# Side-chain replacements in an antibody Fv against a Deinococcus STAS-like domain

The target is a STAS-like domain-containing protein from Deinococcus, and the sequence used here may be just one domain of it. The site is a patch where strands, a short loop and helices meet, mixing hydrophobic and charged side chains.

Target sequence: MEITKVSLVNIAKTSVCTSSEDGIRVYDTIITEFTKNHIVDLSFKDVKYVISAFLNAAIGQLYKDYSDTYLRERLALSHVNNEQLEILREVIANAKKYYTNMALYEEHRREILGDDDGED

Starting Fv: VH: QVQLQQSGAELAKPGASVNLSCKASGYAFTLYEMHWVKQRPGQGLEWIGYINPYDGYTSYNQQFKDKATLTADKSSSTAYMQLSRLTYEDSSVYYCARRPLIYLGYYGQLDVWGTGTTVTVSS VL: DVLMTQIPLSLPVSLGDQASISCRSSQNLLTSDGNNILEWYLQKPGQSPKLLIYKASNRFSGVPDRFSGSGSGTDFTLKISRVEAEDLGVYYCFQNDVEISTFGSGTKLEIK

The predicted pose of the binder on its target:
Amino acid sequence: MEITKVSLVNIAKTSVCTSSEDGIRVYDTIITEFTKNHIVDLSFKDVKYVISAFLNAAIGQLYKDYSDTYLRERLALSHVNNEQLEILREVIANAKKYYTNMALYEEHRREILGDDDGED
Amino acid sequence: QVQLQQSGAELAKPGASVNLSCKASGYAFTLYEMHWVKQRPGQGLEWIGYINPYDGYTSYNQQFKDKATLTADKSSSTAYMQLSRLTYEDSSVYYCARRPLIYLGYYGQLDVWGTGTTVTVSS
Amino acid sequence: DVLMTQIPLSLPVSLGDQASISCRSSQNLLTSDGNNILEWYLQKPGQSPKLLIYKASNRFSGVPDRFSGSGSGTDFTLKISRVEAEDLGVYYCFQNDVEISTFGSGTKLEIK
């Protein structure tokens, strides 16, 4: 399986990774590589500042459509420091919780609106 | 089978250098960091550092940054450690061990170890 | 620099005894996602180290349930409920960091 390096700084065109719009471009690059059946090595090289809004747009969003097992096997990190990794860990934890709750909400909504013929 | 095959024993004089090798087989070499660990006779384990064999990134224990140099050859699936300016205190067994690259908050472990290479520094 | 201190350095036991080994870190090992970056390794005589416990309390595949890890933050404990001959050797705690990792000083489990 091929590995493609994806540079945060190169995709965002800045070492200051704070824009959700730039984060979405990283996300789009990642999913494009996944369609090619590639492993993505996401590089934090030369990142001077990064915030949770950027990382949620880039990485947190992946949890909507990809399982933790899939991402663990296909998305690696490089050049990440401890501070950046702590921010990312929180983003991932929140994204997992958010998309789990969203799935439960949609199941509840379907039950109320007519997939269940009288139950709740 | 996942294996780490380490090179044979080394005998060296003070002031010399040695190269140790750790050949990986049975897994995708570039998806794992290679860590190196020192153990003096009758002593505990000392973490030296690691290399990411995909891009050559290294991280070292501060005590070893002027002693050890880590490299990797993707084509031969082999990690190397050069020990320079040897002293008697460098006489030890040196282990290699792999750790999976960090995937989105997943913590890889040193799950496979080599059998060790003994380095003896003697005049 | 993270300092990992183990107590005791040597722990003589009789087979069948309970054993308890302590590890203290100079820095907090609890990450923002609620996991501790703390592992335990066993090195049997003449062998390479082997992983026993990760995330402070999770047994690695194939590790008997008589091994249990506990603790959080800076203070951690490994317990062996009934020591067997195959359990003898040196136990190391390990701070498994993304950049700089550190082994504890080691605890030798040996027969009285």

All the structures and binding outcomes below come from computation, and none has been measured. Binder residues are labelled HC (heavy chain) or LC (light chain) and numbered sequentially along each chain, without an antibody numbering scheme. Unlabelled residues belong to the target.

In the starting model, CDR-H1 and CDR-H2 cover Ile3, Lys5, Ile39 and His79. CDR-H3 runs along the Leu75 to Leu77 strand, and the light chain meets the helix carrying Asn82, Glu86 and Arg89. Each design is built on the best one so far, which I call the working design.

## HC D55G

Relative to the working design, HC D55G is predicted to disfavor complex formation. HC Asp55, in CDR-H2, forms a salt bridge with Lys5 and a hydrogen bond with His79. Glycine can supply neither, which probably explains the loss, and the variant has no reliably modelled binding position. The aspartate stays.

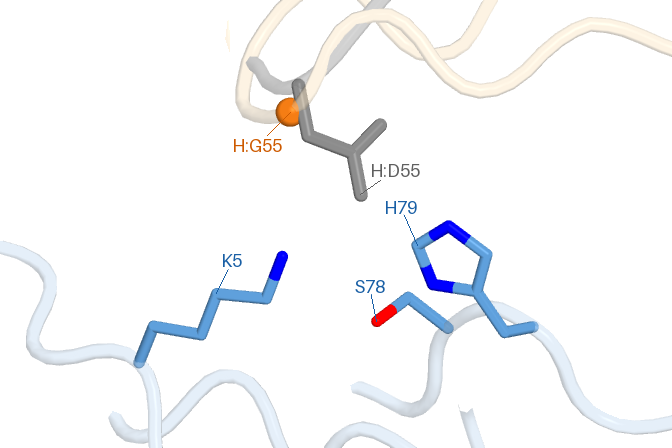
HC D55G near target Lys5, Ser78 and His79, with the old side chain in gray, the new one in orange and target residues in blue. Only one of the repeated predictions is pictured each time, with dashes for its possible hydrogen bonds; the discussion ignores those that don't recur across predictions.

## HC Y106L + LC E99K

If the binder takes on HC Y106L + LC E99K, its engagement with the target is expected to be impaired. HC Tyr106 in CDR-H3 only grazes Arg72, while LC Glu99 in CDR-L3 hydrogen-bonds to Asn82. The charge reversal could disrupt that bond, but with paired replacements and an uncertain complex, neither can be blamed. Both are dropped.

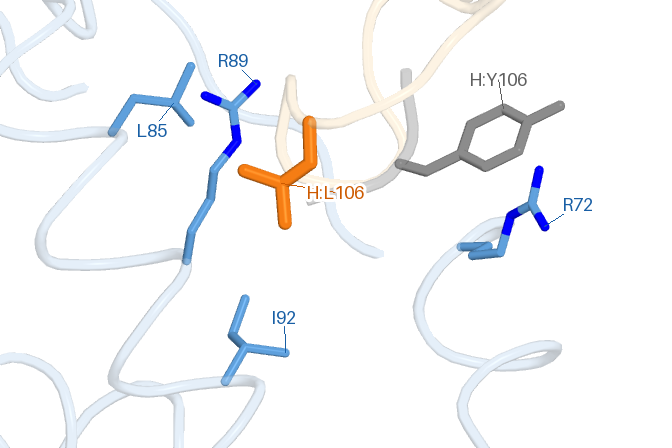
HC Y106L with target Arg72, Leu85, Arg89 and Ile92.

## HC T30S + LC D33Q

The computed effect of HC T30S + LC D33Q on binding is a reduction. HC Thr30 in CDR-H1 just brushes Ile3, and LC Asp33 in CDR-L1 lies against Arg89. Removing a negative charge beside an arginine is a plausible cost, though the variant cannot be placed dependably enough to check. Neither is kept.

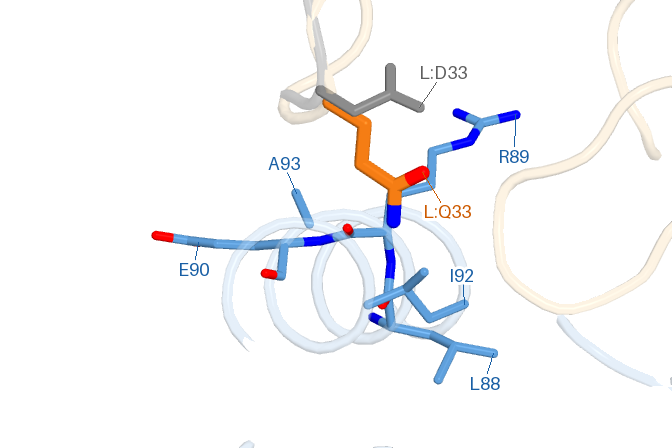
LC D33Q, laid onto the earlier design's pose, near target Arg89, Glu90 and Ile92.

## HC T30K

The HC T30K variant is predicted to lose affinity, and its placement on the target is uncertain. Threonine's marginal contact with Ile3 hardly explains this. A charged side chain may simply be a poor neighbor for that hydrophobic spot. The working design is unchanged.

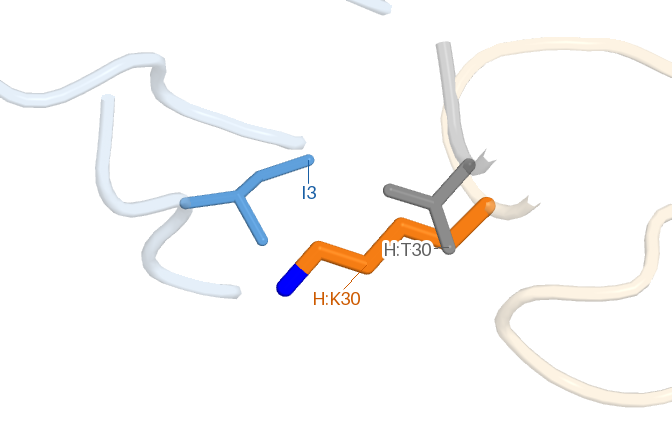
HC T30K beside target Ile3.

## HC Y57G + HC Y107W

Next to the working design, the HC Y57G + HC Y107W variant binds worse in the model. HC Tyr57 in CDR-H2 rests against His79, and HC Tyr107 in CDR-H3 hydrogen-bonds to Arg89. Glycine removes the first ring, and tryptophan trades the second's hydroxyl for bulk. No trustworthy complex emerges, either change could be responsible, and both are discarded.

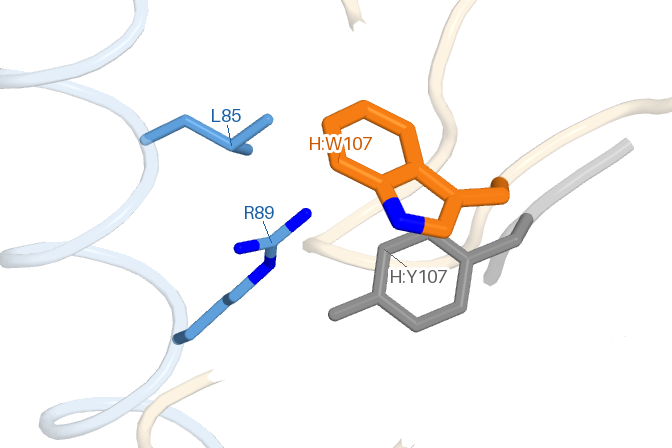
HC Y107W with target Leu85 and Arg89.

## LC S32N

In this binder, LC S32N reduces predicted binding. LC Ser32 in CDR-L1 hydrogen-bonds with Glu86, using backbone and side-chain groups on both partners. Asparagine is polar too, but its larger amide presumably fits this close arrangement poorly. The variant's position is unresolved, and serine stays.

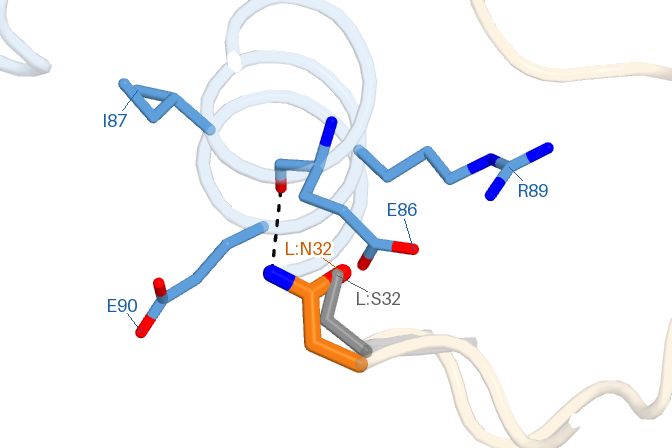
LC S32N near target Glu86, Arg89 and Glu90.

## HC D55N + HC L104R

Compared with the working design, HC D55N + HC L104R seems to disfavor the modelled complex. Asparagine removes the charge that pairs with Lys5. Arginine puts a charge where HC Leu104, in CDR-H3, nestles among Leu71, Leu75 and Ile92. Either could hurt, and there is no dependable structure to inspect, so the pair is set aside.

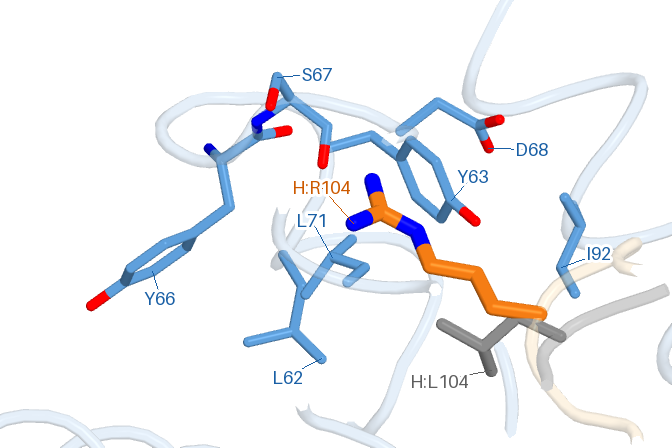
HC L104R, laid onto the earlier design's pose, near target Tyr63, Asp68, Leu71 and Ile92.

## HC I102L + LC D33S

With HC I102L + LC D33S, engagement is expected to be impaired. HC Ile102 in CDR-H3 pairs its backbone with that of Leu77 and leans on Leu85. Leucine shifts the side-chain branch point, while serine removes the charge next to Arg89. The variant has no well-defined placement and the two effects cannot be separated. Neither carries forward.

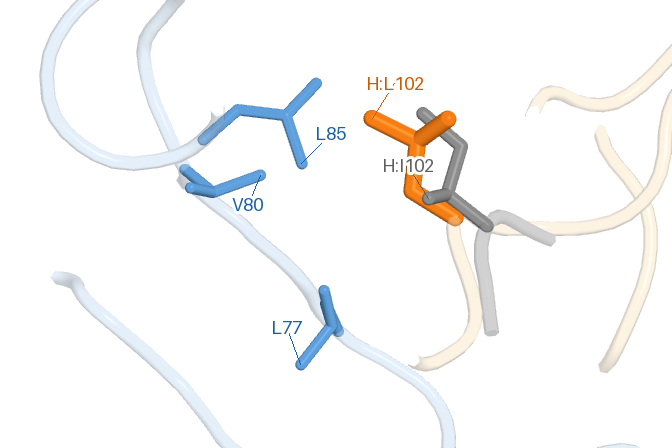
HC I102L with target Leu77, Val80 and Leu85.

## HC T30L + HC P100R

The predicted effect of HC T30L + HC P100R, judged against the working design, is a large improvement. HC Leu30 only brushes Ile3, as threonine did. HC Pro100 in CDR-H3 has no consistent target contact, whereas the arginine hydrogen-bonds to the backbone of Arg72.

The loop's other contacts shift too. HC Ile102 picks up Val80, HC Tyr106 meets Arg89, and HC Leu104 leaves Leu71, Leu75 and Ile92 for Asp68. Losing proline's constraint may let the loop resettle, but neither replacement is tested alone. Both enter the working design.

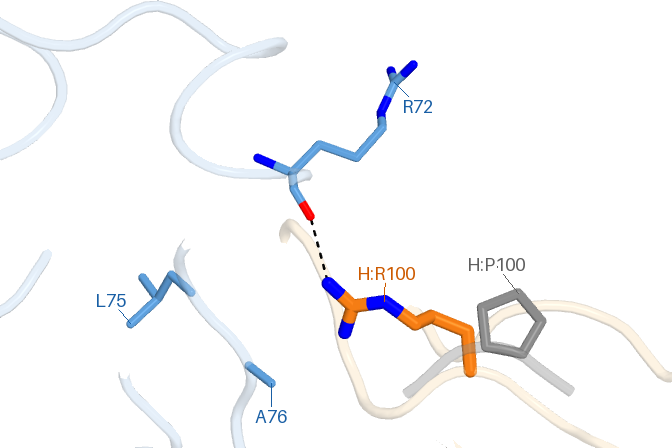
HC P100R with target Arg72, Leu75 and Ala76.

## HC Y103Q + LC V98L

The HC Y103Q + LC V98L variant is expected to keep about the same affinity. HC Tyr103 in CDR-H3 hydrogen-bonds to the Asp68 backbone and touches Leu71 and Arg72. Glutamine instead bonds to the Arg72 backbone, a contact HC Arg100 loses. In CDR-L3, LC Leu98 extends valine's contact with Asn82 to Asn81 and Leu85, and HC Leu104 gains Leu71 and Arg72. The gains and losses may cancel, and the pair is not adopted.

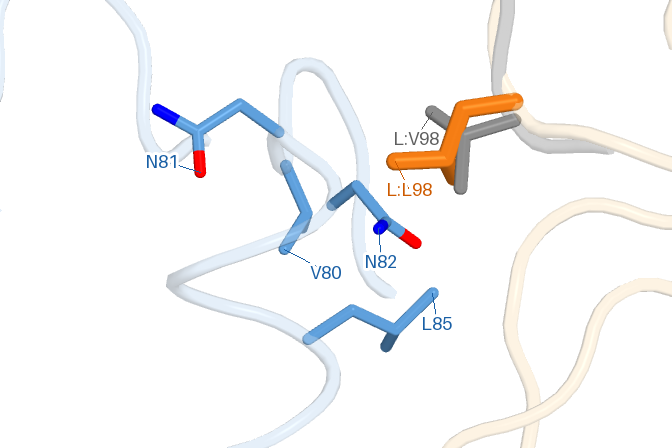
LC V98L with target Val80, Asn81, Asn82 and Leu85.

## HC Y103M + HC L104P

Next to the working design, the HC Y103M + HC L104P variant is predicted to bind far worse. Methionine gives up the tyrosine's hydrogen bond to Asp68, and proline replaces a leucine lying against Tyr63 and Asp68. Proline also restricts the backbone and removes its NH, which could distort the loop. That remains a guess, since the changes come together and give no credible complex. Both are dropped.

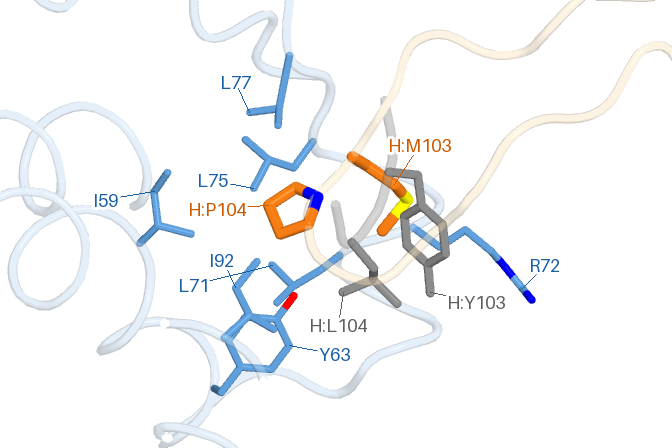
HC L104P and HC Y103M near target Tyr63, Leu71, Arg72, Leu75 and Ile92.

## HC Y107Q

In this binder, HC Y107Q boosts computed binding. HC Tyr107 no longer makes a stable target contact in the working design, and glutamine restores a hydrogen bond to Arg89. Its flexible amide probably reaches the arginine more easily than a rigid ring does. Elsewhere, LC Glu99 gains contact with Asn81, while LC Ser32 loses its packing against Glu86. The replacement is kept.

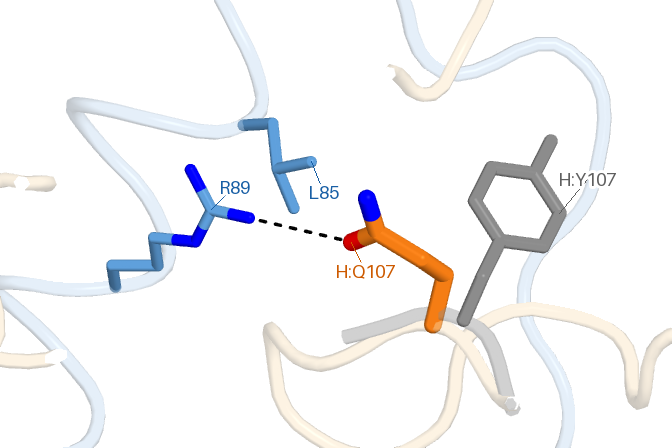
HC Y107Q with target Leu85 and Arg89.

## HC I102Y + LC E99L

Relative to the working design, HC I102Y + LC E99L is predicted to strongly disfavor complex formation. HC Ile102 sits among Leu77, Val80 and Leu85, where tyrosine may be too bulky. Leucine, meanwhile, replaces a polar side chain next to Asn81. The model cannot settle on a complex, the cause stays ambiguous, and neither is retained.

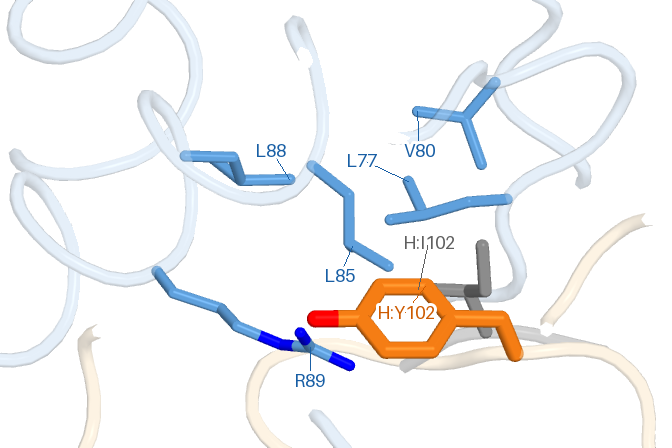
HC I102Y near target Leu77, Val80, Leu85 and Arg89.

## HC I102L

If the binder takes on HC I102L alone, its modelled engagement is impaired. Leucine keeps the backbone hydrogen bond to Leu77 and still touches Leu77, Val80 and Leu85, so the contacts don't explain the result. Isoleucine's beta-branching may better support a strand-like backbone. It stays in place.

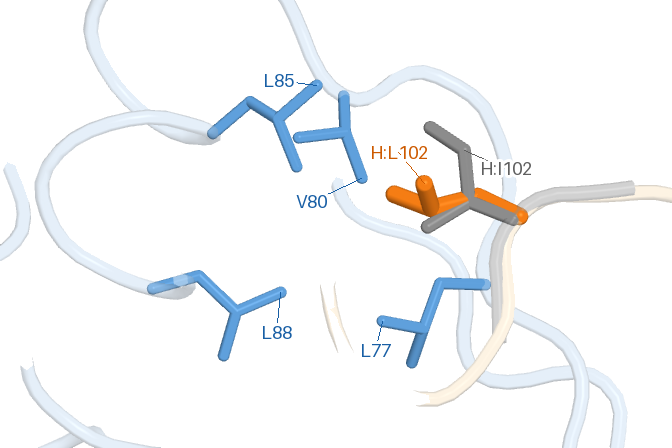
HC I102L with target Leu77, Val80, Leu85 and Leu88.

## HC Y54E + HC Y103M

The computed effect of HC Y54E + HC Y103M on binding is an improvement. HC Tyr54 in CDR-H2 simply rests on Lys5. Glutamate adds a salt bridge to it, though it also approaches the like-charged Asp41. HC Tyr103 by now touches only Arg72, whereas the flexible methionine lies along the whole stretch from Arg72 to Ala76.

HC Leu104 gains a backbone-to-backbone hydrogen bond with Leu75, and HC Tyr106 reaches Arg72 and Lys96. HC Arg100 loses its bond to Arg72, and HC Ile102 loses Val80. Both replacements carry forward and share the credit. Since methionine is tolerated here, proline looks the likelier culprit in HC Y103M + HC L104P, although the background differs.

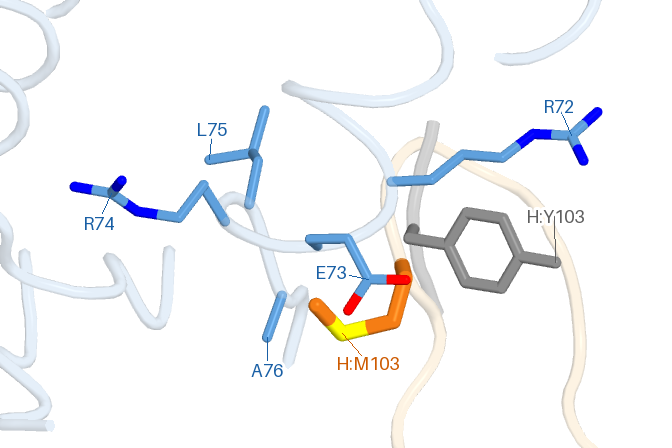
HC Y103M with target Arg72, Glu73, Arg74, Leu75 and Ala76.

## HC L101R + HC L104M

The HC L101R + HC L104M variant is predicted to gain affinity. In CDR-H3, HC Leu101's contact with Ala76 gives way to an arginine salt bridge with Asp41, which may also ease the repulsion near HC Glu54. HC Met104 keeps leucine's backbone bond to Leu75 and its contacts with Tyr63, Leu71, Arg72 and Ile92, and adds side-chain contact with Ile59 and Leu75.

LC Glu99 gains packing against Asn82, while HC Asp55 loses touch with His79 and LC Asp33 loses a salt bridge with Arg89. Both replacements are kept, with their separate contributions unknown.

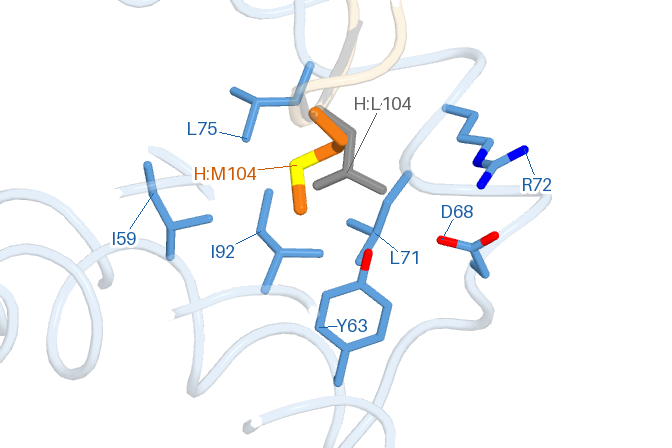
HC L104M with target Ile59, Tyr63, Leu71, Arg72, Leu75 and Ile92.

## HC D55A

Next to the working design, the HC D55A variant is predicted to bind far worse. The salt bridge from HC Asp55 to Lys5 disappears, and alanine only skims His79. Together with the glycine and asparagine designs, this suggests that the charge matters, even with HC Glu54 on the same lysine. Aspartate stays.

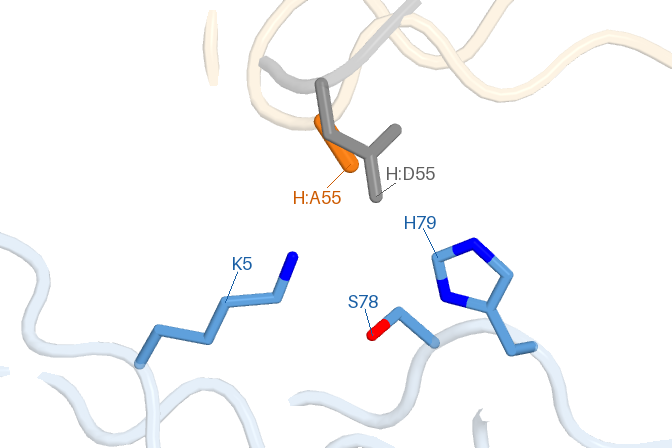
HC D55A with target Lys5, Ser78 and His79.

## The resulting Fv and what the target wants

The best design carries HC T30L + Y54E + P100R + L101R + Y103M + L104M + Y107Q, with the light chain unchanged. It is predicted to bind far better than the start, and its interface is modelled with confidence.

Final Fv: VH: QVQLQQSGAELAKPGASVNLSCKASGYAFLLYEMHWVKQRPGQGLEWIGYINPEDGYTSYNQQFKDKATLTADKSSSTAYMQLSRLTYEDSSVYYCARRRRIMMGYQGQLDVWGTGTTVTVSS VL: DVLMTQIPLSLPVSLGDQASISCRSSQNLLTSDGNNILEWYLQKPGQSPKLLIYKASNRFSGVPDRFSGSGSGTDFTLKISRVEAEDLGVYYCFQNDVEISTFGSGTKLEIK

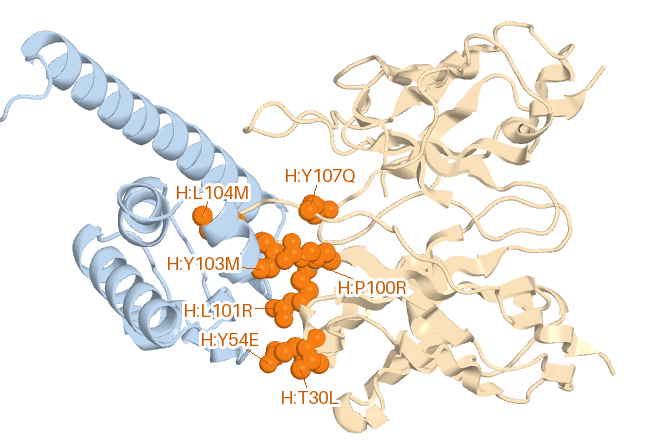
The whole final complex, with the target in pale blue, the binder in pale orange and side chains that differ from the start as orange spheres.

The predictions favor a CDR-H3 that pairs its backbone with the target's strand, HC Ile102 to Leu77 and HC Met104 to Leu75, and covers the nearby surface with non-aromatic hydrophobic side chains. Isoleucine is preferred to leucine at HC 102. Methionine suits HC 103, along Arg72 to Ala76, and HC 104, in the cluster around Ile59, Tyr63, Leu71 and Ile92.

Around that core, they favor complementary charges: acids at HC 54 and 55 for Lys5, HC Arg101 for Asp41, and HC Arg100, which in the final model forms a salt bridge with Glu73. The helix is served by polar groups, with HC Gln107 at Arg89, the small LC Ser32 at Glu86, and LC Asp97 and LC Glu99 at Asn82. Of the adopted replacements, only HC Y107Q is supported by a design of its own.

The clearest predicted liabilities are losing the acid at HC 55, lysine at HC 30, leucine at HC 102 and asparagine at LC 32. On the weaker evidence of paired replacements, the predictions also argue against proline or arginine at HC 104, tyrosine at HC 102, and removing the acids at LC 33 and LC 99.